Side-chain replacements in a minibinder against a cupin domain

The site on this target, a cupin type-2 domain-containing protein from Chloroflexota, posed a mixed chemical problem: its strands and loops set charged glutamates, which are costly to take out of water, among nonpolar side chains and exposed backbone. The starting binder was a helical protein of 84 residues. All structures and binding changes were predicted by computation, and none was confirmed by measurement.

Target sequence: MPFCNIKSRPELEVAPNAMTKTFWGENMLLSLIKLQPHTEVPTHRHTHEQVGIVLEGEVLLWIGNEQCLLKSGDCFIVPSNVDHGACTEASHSLIADIFSPIREEFIY

Starting binder: GISVEAAVRELLRGNAEEAIRRIARRADDRTMDEIFERAVEEMGEKEMLDAFRRAFRSASSREERSELYRVYQTIFLARARLRR

Predicted starting complex, target first:
């Protein structure tokens, strides 16, 4: 069934205080990740290309040598194998990420 | 380098938090994968993640947290492979 039920989807922890709900097709994975206030997804990299949009709140995102405080509606692109990370301060953040190819560690 | 056998033993004997810190600092990606594929199987995912969270909470710098996060991602990958 191609329609996803977000409410019933159990959460998957992807970093301390960062929970996601993921859905995937054949070549792409959607991750709806919520970062609690004062949460860090530390600098890391992966082979998967990632695009994203902030749905709610604010998040400081660093990609390579650049960083930006993103707010609702702001979009970003993480090229393959580029170091990146994210953190929140007083506000939570809800972010939609799309990865291609599918990230196996985010399948559950 | 770091010995896979010694690292797995240290993880399993109840010193997992300190073992995770050492592995994060010293292991390359291939060695780390081998350590945690074996350790997650024997110790269980939940216990391993609990030890990681203790190490992560005590980390004092962004660089240390990034090193530890490599371990976290390796545990997730091991879990995904077990669920095939």

Binder helix 4 met target E13 and P16, while helix 5 ran across target residues 13–15, 40–44 and 104–105. Each mutant was made from and compared with the parent, the best design up to that point. All replacements were in the binder.

Introducing E10→A + F76→L was predicted to raise binding, and this mutant became the parent. Position 10, in helix 1, had no lasting contact with either side chain. In helix 5, F76 had rested against target E13 and E105, whereas leucine only grazed these and V14. Removing a bulky ring from between glutamates may have helped, although the replacements were not tested separately.

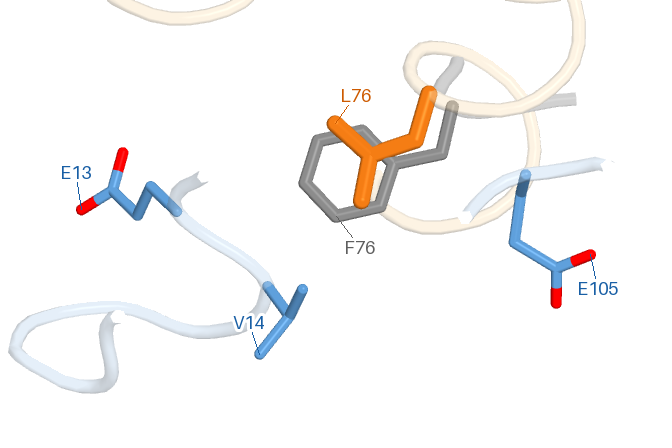
F76→L with target E13, V14 and E105, showing the old side chain in gray, the new in orange and target residues in blue. These views use one predicted model apiece and draw its polar contacts as dashes; a bond that most other predictions lack is treated as absent in the text.

In the calculations, Y72→Q appeared to boost binding greatly, and it was carried forward. The helix 5 tyrosine had covered target E13, V14 and A15 and hydrogen-bonded to their strand's backbone; glutamine only brushed that stretch. Neighboring binder Q73, however, gained hydrogen bonds to target R103 and the V14 backbone, and binder L76 settled onto V14. The slimmer side chain probably let its neighbors fit better.

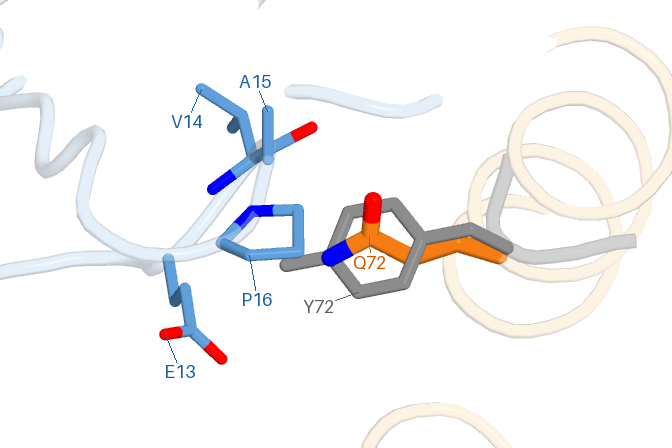
Y72→Q with target E13, V14, A15 and P16.

As modelled, M32→A + A78→G left the binder holding the target far less tightly, and the parent was kept. Neither position engaged the target before or after, yet binder F52 left target P16, and binder R79 lost hydrogen bonds to the target backbone at E105 and I107. Trimming a helix 3 side chain or putting flexible glycine into helix 5 may have loosened the fold.

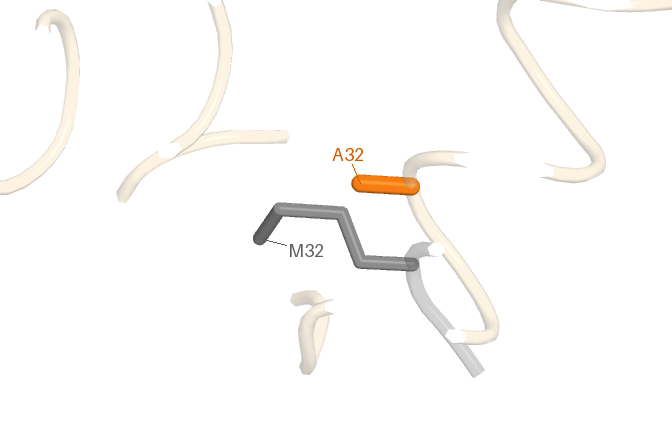
M32→A, with no target residue near enough to draw.

Introducing F56→M + Q73→L left the computed affinity about unchanged, and neither was retained. In helix 4, methionine preserved the phenylalanine's contact with target P16 but not P42. Leucine exchanged the hydrogen bonds of Q73 for packing against target H44. Binder Y69 and Q72 gained hydrogen bonds to the target backbone at V14 and E13, respectively, perhaps offsetting the losses.

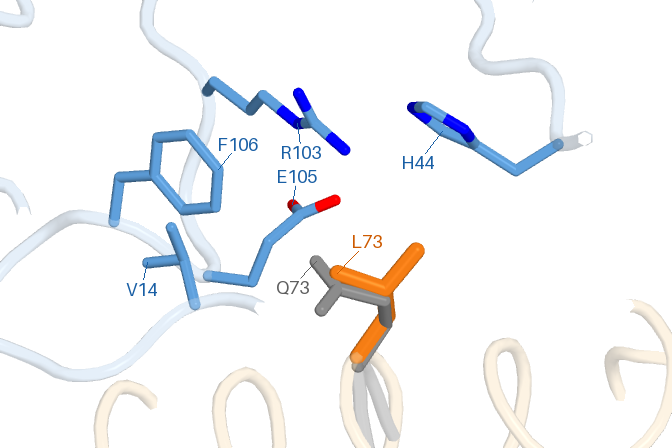
Q73→L with target V14, H44, R103, E105 and F106.

As for R53→E + L76→R, the mutant was predicted to bind far worse and was discarded. In the parent, R53 of helix 4 formed a salt bridge with target E13, and L76 lay against target V14 and E105. The mutant could not be placed reliably. Repulsion between the new glutamate and E13, or a charge forced against nonpolar V14, could have been responsible.

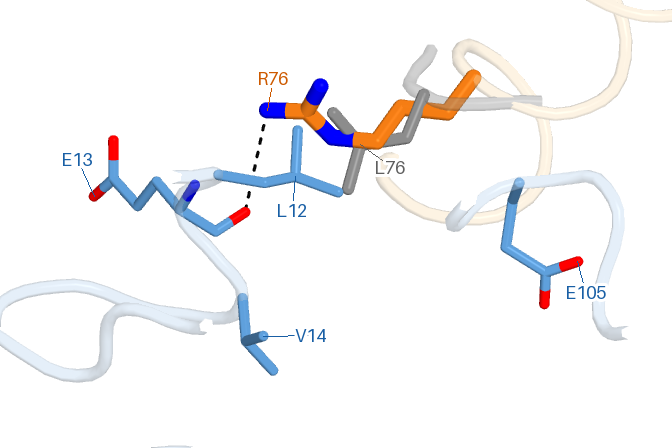
L76→R with target L12, E13, V14 and E105.

Introducing Y69→L + A80→V was predicted to lower binding sharply, so the parent stood. Both lay in helix 5. Y69 had spanned target A15, V41, P42 and H44; leucine no longer reached V41, and binder R65 lost its salt bridge to target E40. Valine pressed against target I107, which alanine had only skimmed. The broad ring plausibly filled its patch better, though valine may have shared the blame.

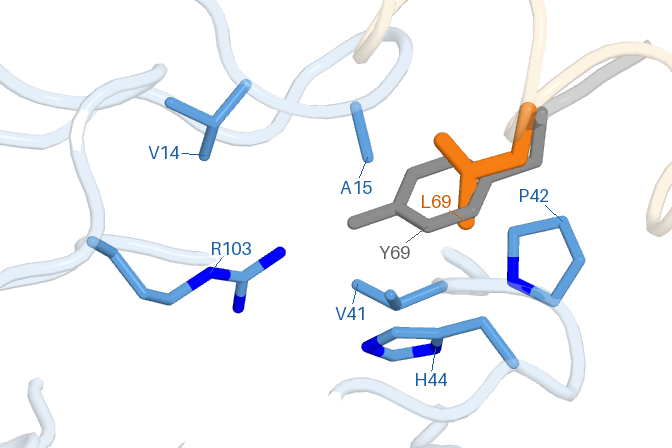
Y69→L with target V14, A15, V41, P42, H44 and R103.

In the calculations, R62→Q + L76→K appeared to compromise binding severely and was dropped. No dependable bound arrangement emerged. R62, in helix 5, had made only glancing contact with target E40 and W62, while L76 had covered target V14. A charge at position 76 again seemed ill suited to that valine, but losing the arginine could also have mattered.

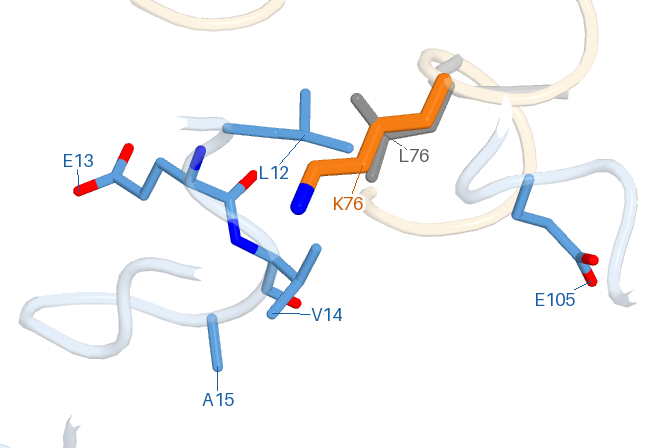
L76→K, overlaid on the parent's pose, with target L12, E13, V14, A15 and E105.

As modelled, F36→M left the binder holding the target about as tightly, and the parent was retained. Neither side chain at this helix 3 position made persistent contact with the target, and one large nonpolar residue presumably stood in adequately for another.

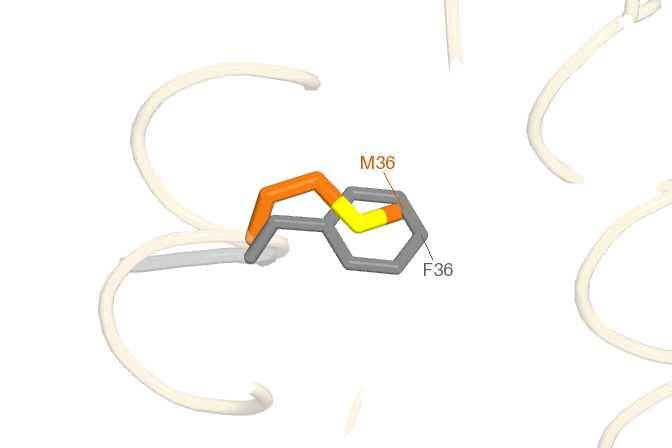
F36→M, with no target residue near enough to draw.

Introducing E67→Q + I75→F increased the predicted affinity, and this mutant became the parent. Neither helix 5 position contacted the target steadily, before or after. Elsewhere, binder L49 met target E13, binder R53 met target P16, and binder Q72 hydrogen-bonded to the E13 backbone. Binder F52, F56 and Q73 lost contact with target P16, P42 and R103, respectively. The helices may have settled differently, but the contacts did not clearly explain the gain.

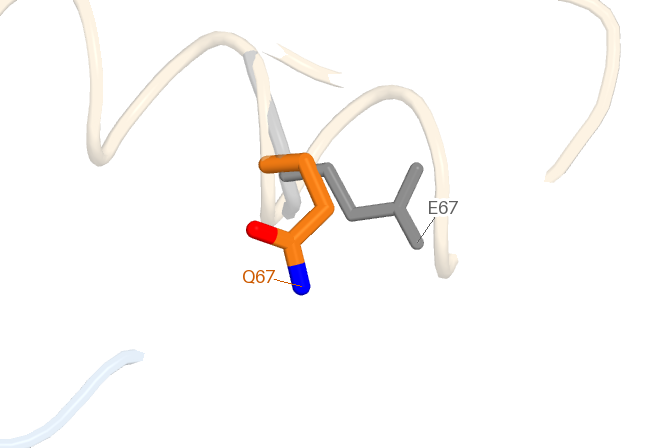
E67→Q, with no target residue near enough to draw.

As for R62→L + R84→Q, predicted binding ended up far worse, and the pair was rejected. R62 had lightly touched target T43 and W62, while R84, at the binder's tail, had formed a salt bridge with target E104. The mutant's placement was uncertain, but removing positive charges plausibly weakened attraction to this acidic surface.

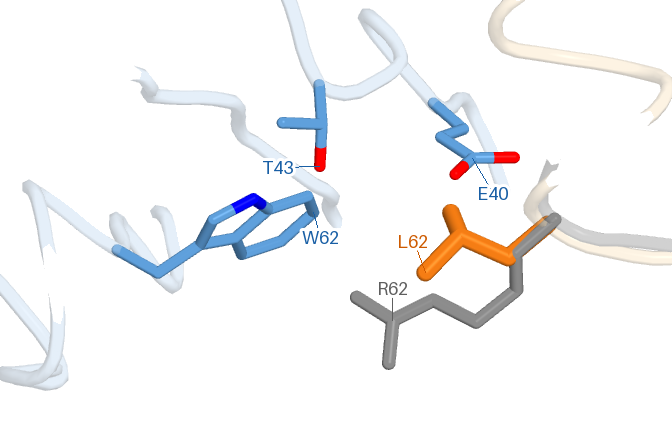
R62→L, overlaid on the parent's pose, with target E40, T43 and W62.

Introducing S66→T + R81→I was predicted to lower binding, and neither helix 5 replacement was kept. Threonine preserved the serine's hydrogen bond to the target T43 backbone. Isoleucine gave up the arginine's packing and salt bridge with target E104, a likely cost, although binder R65 also stopped leaning on target E40.

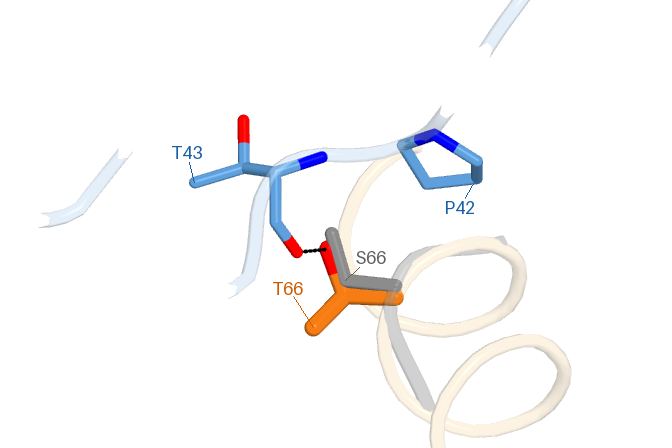
S66→T with target P42 and T43.

In the calculations, A80→V alone appeared to compromise binding, so alanine stayed. Both side chains sat against target I107, but with valine, binder L76 lost its packing against target E105. The branched side chain, bulkier and less suited to a helix, may have disturbed a close fit.

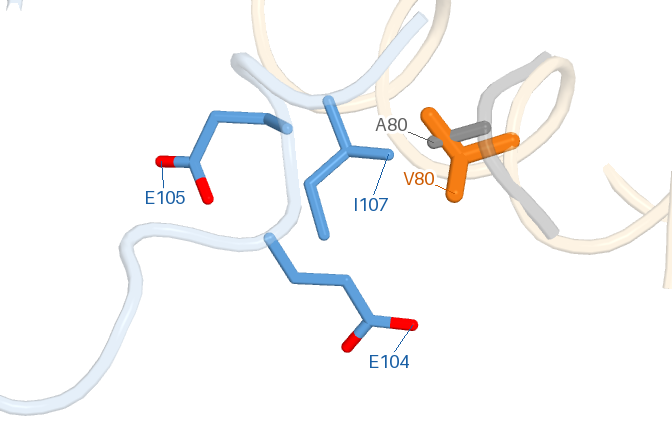
A80→V with target E104, E105 and I107.

As modelled, R62→K + S66→E left the binder attached far less tightly, and the parent stood. Neither new residue held a target contact, and the hydrogen bond to the target T43 backbone disappeared. The binder shifted, and its R65 no longer lay against target E40 and P42. Glutamate was probably too long for the serine's place and unwelcome on an acidic surface, though lysine's share was unresolved.

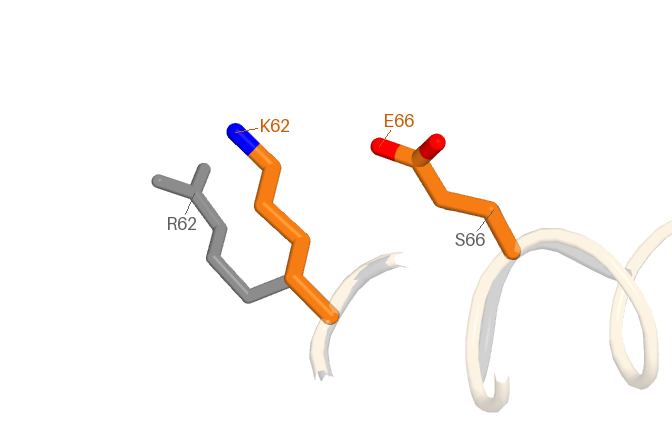
R62→K + S66→E, with the parent overlaid on the new pose and no target residue near enough to draw.

Introducing L49→M + A80→G decreased the computed affinity, and the mutant was set aside. Packing of helix 4 residue 49 against target E13, and of residue 80 against target I107, dwindled to marginal contact. Together with the valine result, this suggested that alanine offered a suitable size and helix preference, although glycine was not tested alone.

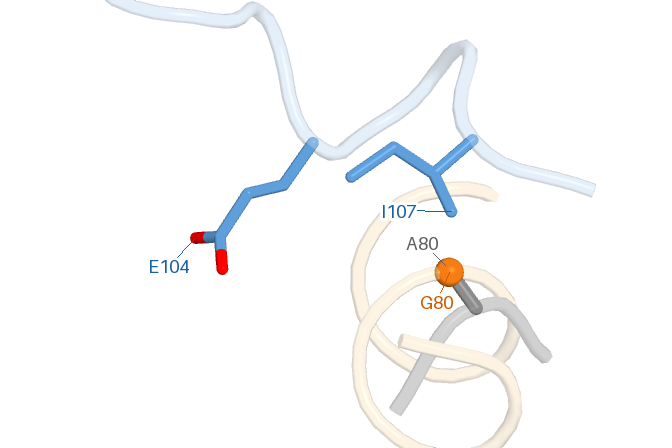
A80→G with target E104 and I107.

As for R62→L + L77→F, the mutant was expected to bind worse and was not adopted. Leucine 62 grazed target E40 in place of T43 and W62. In helix 5, phenylalanine lay against target E104 and E105, just as L77 had. These contacts explained little; lost positive charge or added bulk beside the glutamates may have contributed.

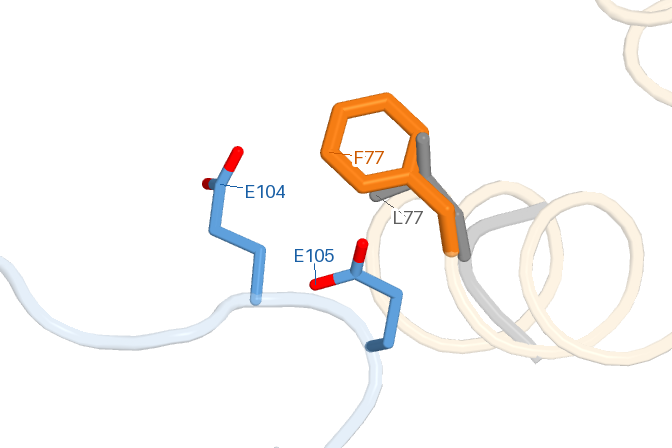
L77→F with target E104 and E105.

Introducing Q73→L + L77→N was predicted to lower binding, and the parent was kept. Leucine could not supply the glutamine's hydrogen bond to the target V14 backbone, and asparagine retained contact with target E105 but not E104. Because Q73→L had been tolerated alongside F56→M, suspicion fell on position 77 or on the combination.

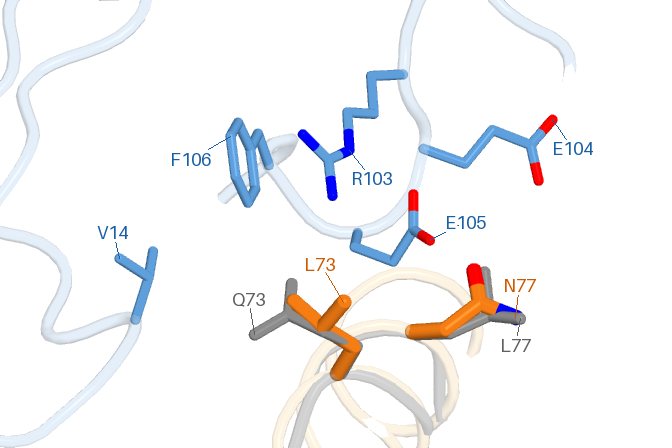
Q73→L + L77→N with target V14, R103, E104, E105 and F106.

The best design overall carried E10→A + E67→Q + Y72→Q + I75→F + F76→L. It was predicted to bind far better than the starting binder, with a confidently modelled interface.

Final binder: GISVEAAVRALLRGNAEEAIRRIARRADDRTMDEIFERAVEEMGEKEMLDAFRRAFRSASSREERSQLYRVQQTFLLARARLRR

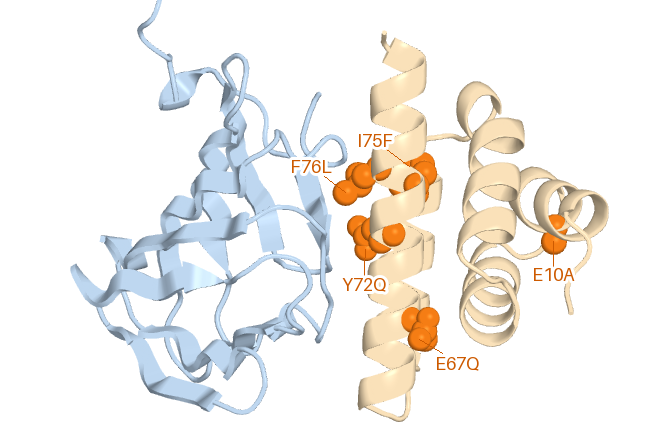
The final complex, with the target pale blue, the binder pale orange and side chains that differ from the start as orange spheres.

The predictions favored an interface carried by binder helix 5, with an uncharged middle. This comprised an aromatic ring at 69 over target A15, V41, P42 and H44; serine at 66 and glutamines at 72 and 73 bonding to target backbone; leucines at 76 and 77 against target V14, E104 and E105; and alanine at 80 beside target I107. From helix 4, L49 and F56 added nonpolar contact with target E13 and P16. Around the edges, binder arginines paired with target glutamates: R53 with E13, R65 with E40, and R81 and R84 with E104.

The predictions disfavored tyrosine at 72 and valine at 80, each compared in isolation. Paired replacements argued, less directly, against positive charge at 76, glutamate at 53 or 66, a smaller side chain at 69, glycine within helix 5, and giving up L77 or the arginines at 62, 81 and 84.